# A nanobody against the helical face of Killer protein

An arginine projects from a helix of the bacterial Killer protein, our target, and the starting nanobody meets it with both hydrophobic packing and a salt bridge. Beside it runs a stretch of methionine, leucine and alanines, followed by a polar patch of aspartates and threonines.

Target sequence: MIKSLKHKGLEEFFNSGSTRGIQAAHANKLRMQLAALDTATVIEDMNIPGYRLHPLKGDRKGLWSITVNGNWRVTFEFTDGNVYIVNYEDYH

Starting nanobody: QLQLVESGGGLVQAGGSMRLSCAASGSIYVSLMGWHRQAPGKQRELVAAIFDTGTKYDDSVKGRFTISRDNTKNTVYLQMNSLKVEDTAVYYCARLKVQTFEAAYWGQGTQVTVSS

Modelled complex:
């Protein structure tokens, strides 16, 4: 279950469906990714084709990443069936 | 904490209609929602699912049941028409996993009994 989000626009989208703080073109993909995160019980539940699930390293160790589109990622912490600090980021 | 509360179940004659409601304690905007049922002596089975982009139905209920939602009320509905005795079960509202349609979270269930 998603317990916290870092990105304010993504949090508004999660709670109300408002796309005002995200790219509208990402809305369908983000909706599916948030649905998957909110119902994941083990990290392997996020190993969905096209998501390119992987752990982050170095200063970002403890986070996971999935691909939205192009350079855009959703990152999160996964602990004991819960999802924390969900962020929506452009990787350049 | 997410809670799912079903209502609208009861006794109905075969050929009749019934509408189930599921109230969620939080937003369902990004949720894959659905209904499962469990007949006596059987395993729970998916009846219907709804997401933003579409719906899915078990073949046994296609054309008779319609799933819908009202995101402003955080509520999911199951309209059941042309009911059969075989539809007798406990009906559970659920938040579903996107790949498997298995329930991640269940409601308490509501009994539907179809009499001949």
């Amino acid at each position: 279950m998603i317990k916290s989000l870092k990105h304010k626009g993504l949090e508004e989208f999660f709670n109300s469906g408002s796309t005002r703080g995200i790219q509208a073109a990402h809305a369908n993909k983000l909706r599916m990714q948030l649905a998957a995160l909110d119902t994941a019980t083990v990290i392997e539940d996020m190993n969905i084709p096209g998501y390119r699930l992987h752990p982050l390293k170095g200063d970002r160790k403890g986070l996971w990443s999935i691909t939205v589109n192009g350079n855009w990622r959703v990152t999160f912490e996964f602990t004991d069936g819960n999802v924390y600090i969900v962020n929506y980021e452009d990787y350049h | 904490q997410l809670q799912l509360v079903e209502s609208g179940g009861g006794l109905v004659q075969a050929g009749g209609s019934m509408r189930l409601s599921c109230a969620a304690s939080g937003s369902i905007y990004v949720s894959l929602m659905g209904w499962h049922r469990q007949a006596p002596g059987k395993q729970r089975e998916l009846v219907a699912a709804i997401f933003d982009t579409g719906t899915k139905y078990d073949d046994s209920v296609k054309g008779r049941f319609t799933i819908s939602r009202d995101n402003t009320k955080n509520t999911v509905y199951l309209q059941m028409n042309s009911l059969k005795v075989e539809d007798t079960a406990v009906y559970y509202c659920a938040r579903l996993k996107v790949q498997t349609f298995e329930a991640a979270y269940w409601g308490q269930g509501t009994q539907v009994t179809v009499s001949s």

Residues are numbered sequentially along each chain, not by an antibody scheme. None of these binders has been made or assayed, so structures and binding effects alike are predictions. Each candidate is compared with the template, meaning the best design so far.

## K97P

Lys97, in the binder's CDR3, hydrogen-bonds to target Thr41 and forms a salt bridge with Asp45. With proline here, predicted affinity decreases sharply, and no reliable pose emerges. Proline can supply neither interaction, and its ring may also distort the loop.

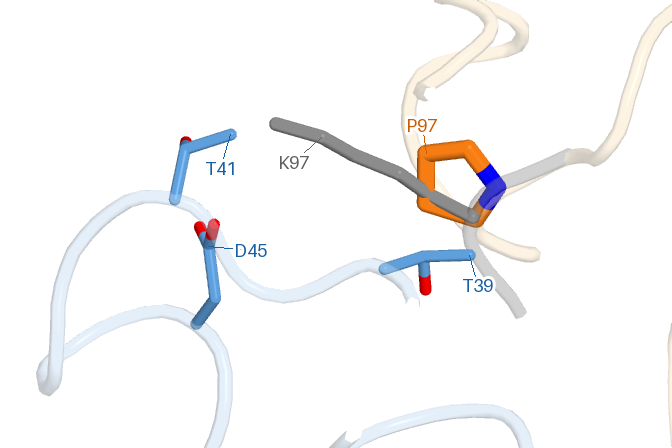
K97P is laid onto the template's pose, with the old side chain gray, the new one orange, and target Thr39, Thr41 and Asp45 blue. Each close-up shows one of several predicted models, with close polar atoms joined by dashes; only those that persist from model to model count as bonds in the text.

## Y105F

Binder Tyr105, at the end of CDR3, rests against target Met1 and hydrogen-bonds to the backbone of Asp38. Removing its hydroxyl decreases predicted affinity. The phenylalanine holds no lasting contact with the target, which suggests that the ring alone offers little here.

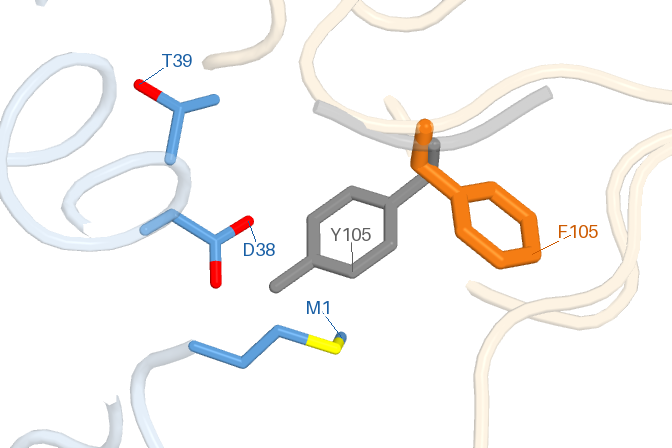
Y105F is shown with target Met1, Asp38 and Thr39.

## V30D

In CDR1, Val30 nestles among target Phe14, Arg31 and Leu34. Aspartate brings a large decrease in predicted affinity and leaves the binding mode uncertain. Although an arginine is nearby, burying a carboxylate among hydrophobic groups probably costs more than a salt bridge could repay.

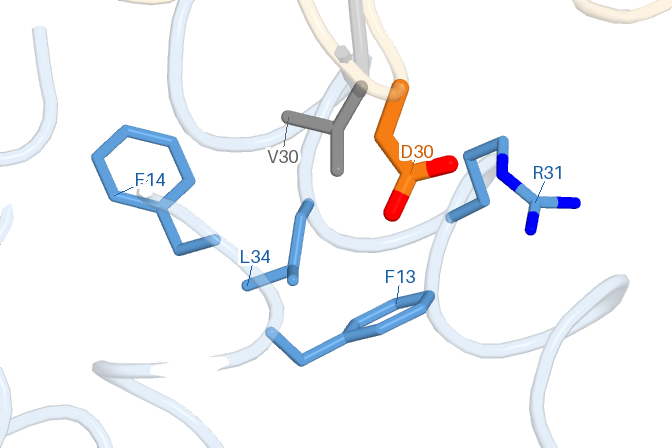
V30D is laid onto the template's pose beside target Phe13, Phe14, Arg31 and Leu34.

## V98W

Val98 of CDR3 lies against target Met32, Ala35 and Ala36. Predicted affinity decreases steeply when it becomes tryptophan, and the candidate cannot be placed with confidence. The alanines let the loop come close to the helix, likely leaving no room for an indole.

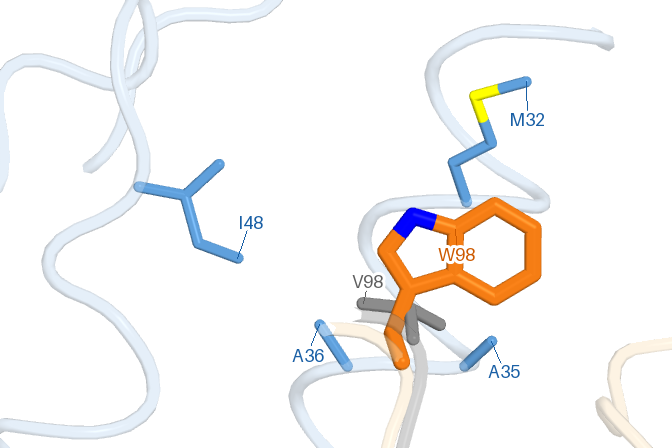
V98W appears with target Met32, Ala35, Ala36 and Ile48.

## V30K

This mutation puts lysine where binder Val30 touches target Phe14, Arg31 and Leu34. The result is a large decrease in predicted affinity, with no dependable pose. Since neither charge is tolerated, the hydrophobic surroundings seem responsible, perhaps compounded here by repulsion from the target's Arg31.

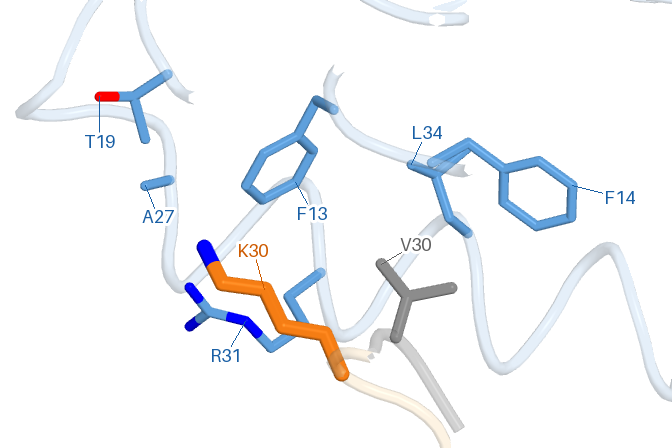
V30K is laid onto the template's pose, with target residues including Phe14, Arg31 and Leu34.

## V98Y

Tyrosine now replaces binder Val98 over target Met32, Ala35 and Ala36. Predicted affinity decreases greatly, and the complex has no convincing arrangement. As with tryptophan, an aromatic ring is probably too bulky for so close an approach.

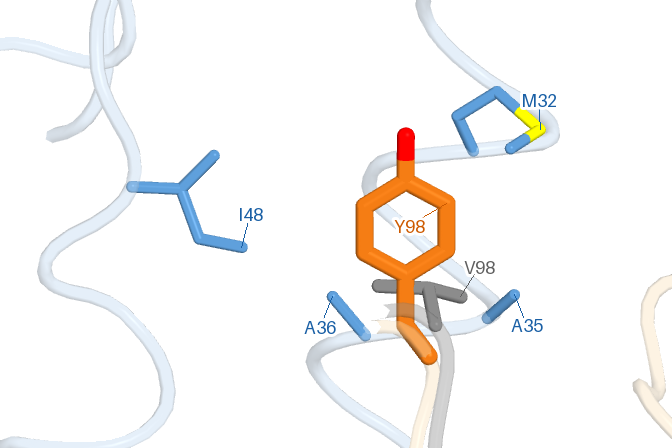
V98Y is drawn against target Met32, Ala35, Ala36 and Ile48.

## F51Y

Phe51 in CDR2 covers target Arg31, Met32 and Ala35. Adding a hydroxyl leaves predicted affinity essentially unchanged, and the template keeps phenylalanine. The tyrosine only grazes target Arg31, and binder Arg95 loses its packing against target Thr39. The contacts do not explain why these losses cost so little.

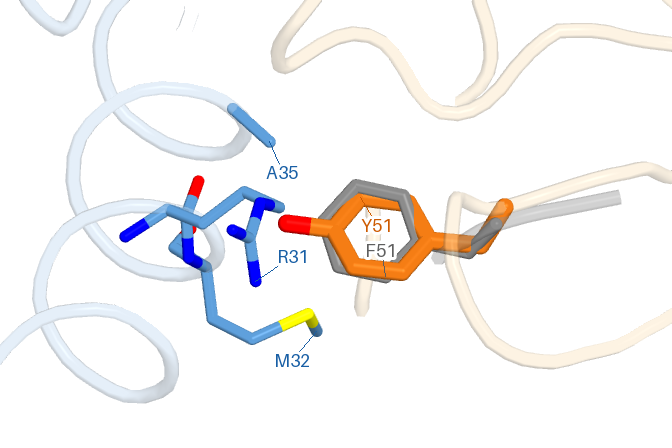
F51Y is shown beside target Arg31, Met32 and Ala35.

## S27L

Ser27 of CDR1 touches target Asn15 and hydrogen-bonds to its backbone. With leucine, predicted affinity decreases. The new side chain merely brushes target Asp38. Binder Ile28 and Lys97 gain some packing, but Tyr29 loses target Ser16 and binder Val30 loses target Phe14 and Arg31, so CDR1 appears to shift into a poorer position.

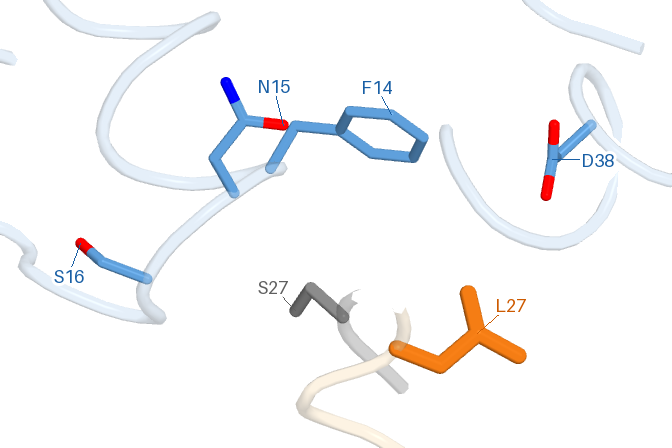
S27L appears with target Phe14, Asn15, Ser16 and Asp38.

## S27R

Arginine takes the place of the same serine, next to target Asn15. This also decreases predicted affinity. Arg27 still touches and hydrogen-bonds to that asparagine, and binder Lys97 gains packing against target Asp45, but binder Val30 loses target Leu34. Both larger replacements may therefore unsettle the neighbouring hydrophobic contact.

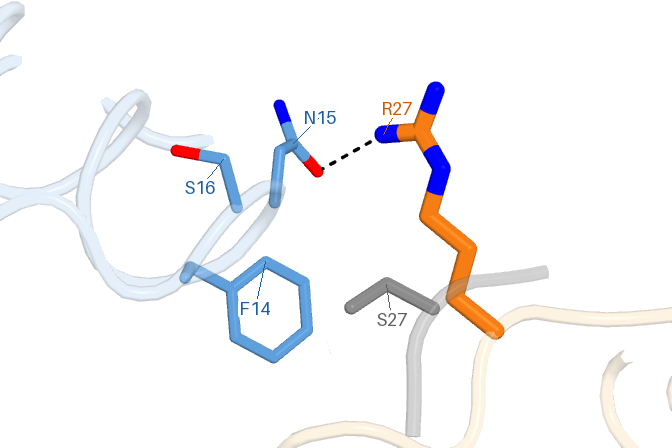
S27R is drawn near target Phe14, Asn15 and Ser16.

## K97F

Here phenylalanine replaces binder Lys97, the partner of target Thr41 and Asp45. A severe decrease in predicted affinity follows, without a trustworthy pose. Phenylalanine lacks proline's backbone restrictions, so loss of the charged amine is the simplest explanation for both.

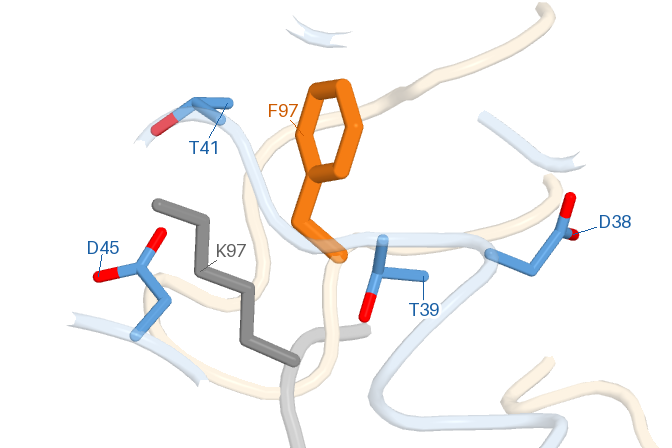
K97F is shown with target Asp38, Thr39, Thr41 and Asp45.

## D52S

Asp52 in CDR2 lies against target Arg31 and forms a salt bridge with it. Predicted affinity holds about level with serine, and the mutation is not carried forward. Ser52 keeps the packing without the charge pair, which suggests that this salt bridge contributes little.

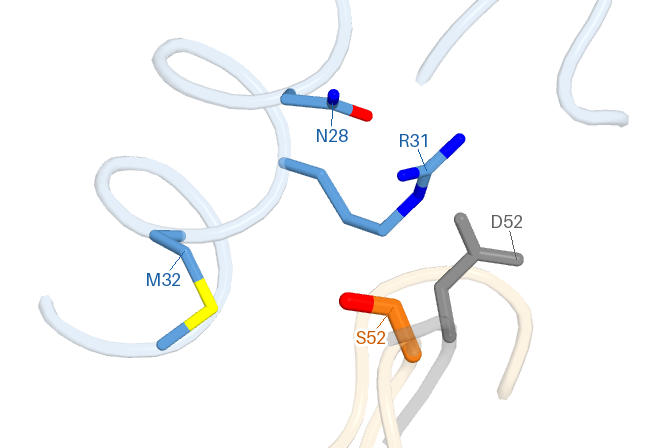
D52S appears beside target Asn28, Arg31 and Met32.

## V98G

Glycine removes the side chain that binder Val98 sets against target Met32, Ala35 and Ala36. Predicted affinity decreases drastically, and no clear pose remains. Lost packing and a looser loop are both plausible causes. Taken with the aromatic candidates, this points to a narrow size preference.

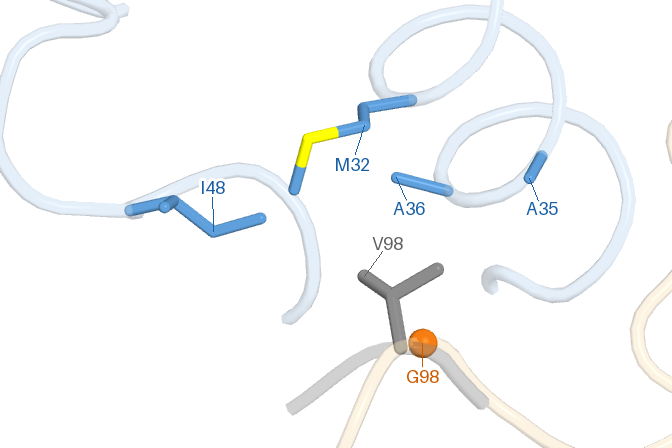
V98G is shown with target Met32, Ala35, Ala36 and Ile48.

## L96R

Leu96 in CDR3 makes only glancing contact with target Thr39. Changing it to arginine decreases predicted affinity heavily and leaves the docking unresolved. So slight a contact cannot account for this, and the leucine may instead support the shape of the loop.

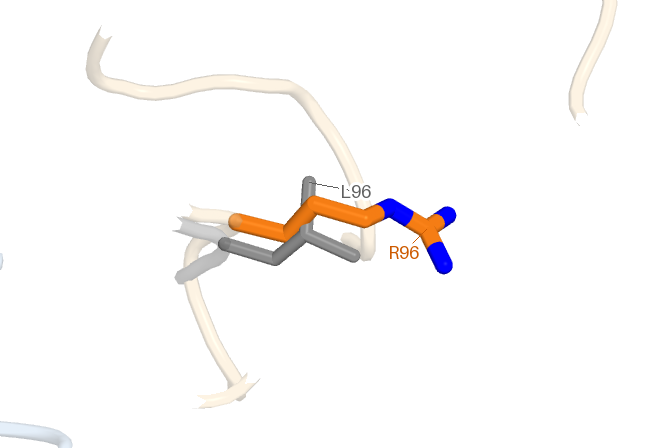
L96R is shown with no target residue close enough to be drawn.

## Y105N

Asparagine replaces binder Tyr105, which contacts target Met1 and the backbone of Asp38. Predicted affinity increases, and this candidate becomes the template. Asn105 has no persistent target contact, and binder Val98 loses its packing against target Ala35. Phenylalanine gives up the tyrosine's contacts too, with the opposite result, so the interface does not explain the gain. A small polar residue may simply suit this end of the loop.

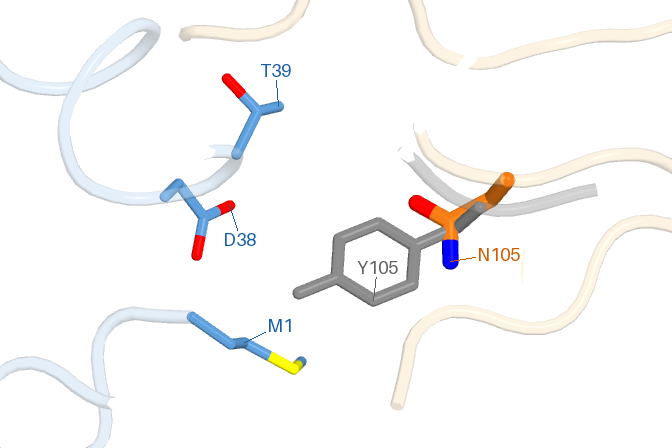
Y105N is drawn with target Met1, Asp38 and Thr39.

## F51M

On the Y105N template, methionine replaces binder Phe51 over target Arg31, Met32 and Ala35. There is a decrease in predicted affinity. Met51 reaches the target's Arg31 and Met32 but misses Ala35. Tyrosine loses that contact as well without penalty, so the preference may be for an aromatic ring as such.

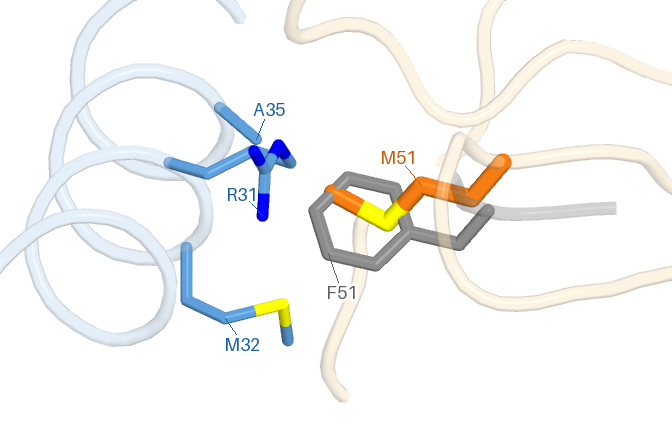
F51M appears against target Arg31, Met32 and Ala35.

## V30F

Binder Val30, among target Phe14, Arg31 and Leu34, now becomes phenylalanine. The mutation increases predicted affinity, making V30F/Y105N the template. The ring keeps the valine's partners and also reaches target Phe13, probably filling the hydrophobic recess more completely.

The surroundings adjust too. Binder Tyr29 gains a backbone hydrogen bond to target Arg31 and leaves target Ser16, binder Ser27 lets go of target Asn15, and binder Arg95 gains packing against target Asp38. Framework Arg69 comes near target Arg31, a potentially unfavourable meeting of like charges.

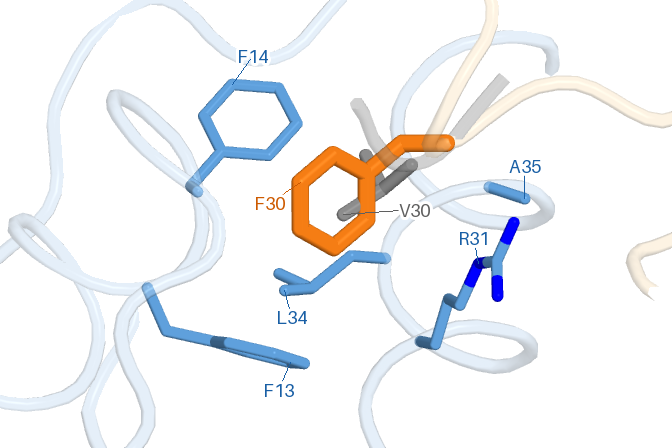
V30F is shown among target Phe13, Phe14, Arg31, Leu34 and Ala35.

## F30I

Isoleucine replaces the template's Phe30, which contacts target Phe13, Phe14, Arg31 and Leu34. Predicted affinity decreases sharply, with no credible pose. Hydrophobicity alone seems insufficient, and the ring's reach and flat shape may matter. The size of the loss is hard to explain, given that the similar valine supports a defined interface.

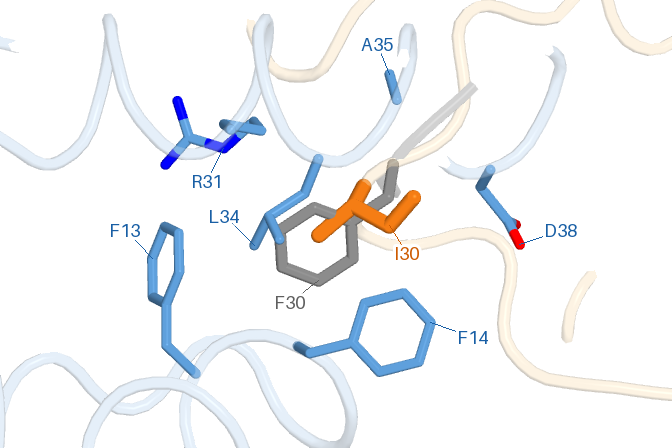
F30I is drawn with target residues including Phe13, Phe14, Arg31 and Leu34.

## F30Q

Glutamine takes over from binder Phe30 against target Phe13, Phe14, Arg31 and Leu34. The decrease in predicted affinity is large and the pose is undetermined, so the template keeps phenylalanine. Even an uncharged polar group appears poorly suited to this recess.

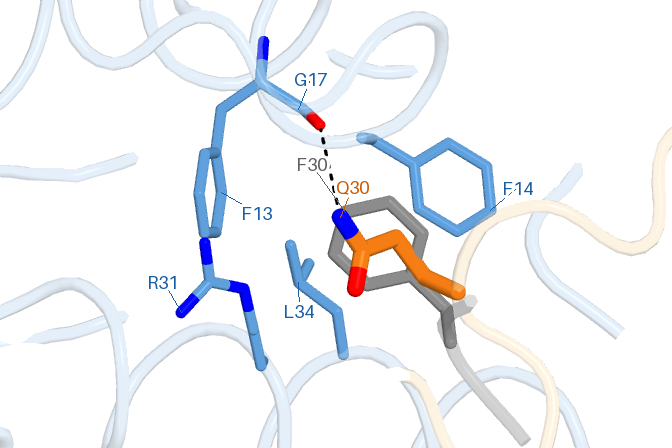
F30Q appears with target Phe13, Phe14, Gly17, Arg31 and Leu34.

## V30F/Y105N and what the target wants

The best design overall is V30F/Y105N. It shows a large increase in predicted affinity over the starting nanobody, and its interface is modelled with confidence.

Final sequence: QLQLVESGGGLVQAGGSMRLSCAASGSIYFSLMGWHRQAPGKQRELVAAIFDTGTKYDDSVKGRFTISRDNTKNTVYLQMNSLKVEDTAVYYCARLKVQTFEAANWGQGTQVTVSS

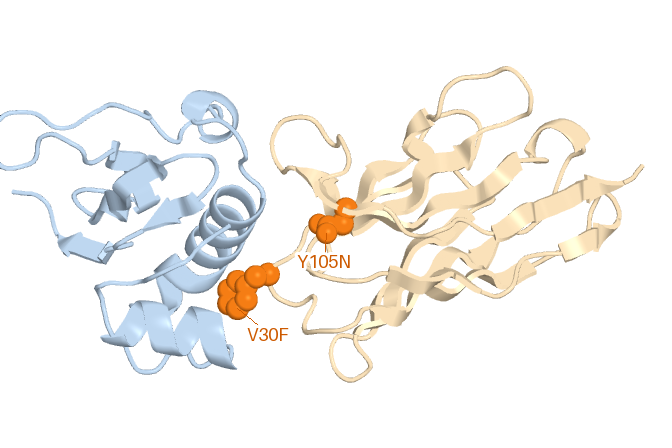
The whole final complex has the target in pale blue, the binder in pale orange, and the V30F/Y105N side chains as orange spheres.

The predictions favour a binder with closely fitted hydrophobic side chains on the target's helical face. Binder position 30 does best with phenylalanine, set against target Phe13, Phe14, Arg31 and Leu34. Position 98 suits a compact valine, which in the final complex touches target Met32, Ala35, Ala36 and Ile48. Position 51 prefers an aromatic ring, with phenylalanine and tyrosine about equal.

At the polar patch, the models favour binder Lys97 paired with target Asp45 and Thr41. Binder Arg95 bridges to target Asp38, and binder Gln99 hydrogen-bonds to the backbone of target Asn47, though no mutation tests either. The charge of binder Asp52 appears dispensable, and position 105 does best as asparagine despite making no steady contact.

The changes to avoid in the binder, as far as these predictions go, are charged or polar residues or isoleucine at 30, aromatics or glycine at 98, loss of the lysine at 97 and arginine at 96. Methionine at 51, phenylalanine at 105 and long side chains at 27 carry smaller but clear predicted costs.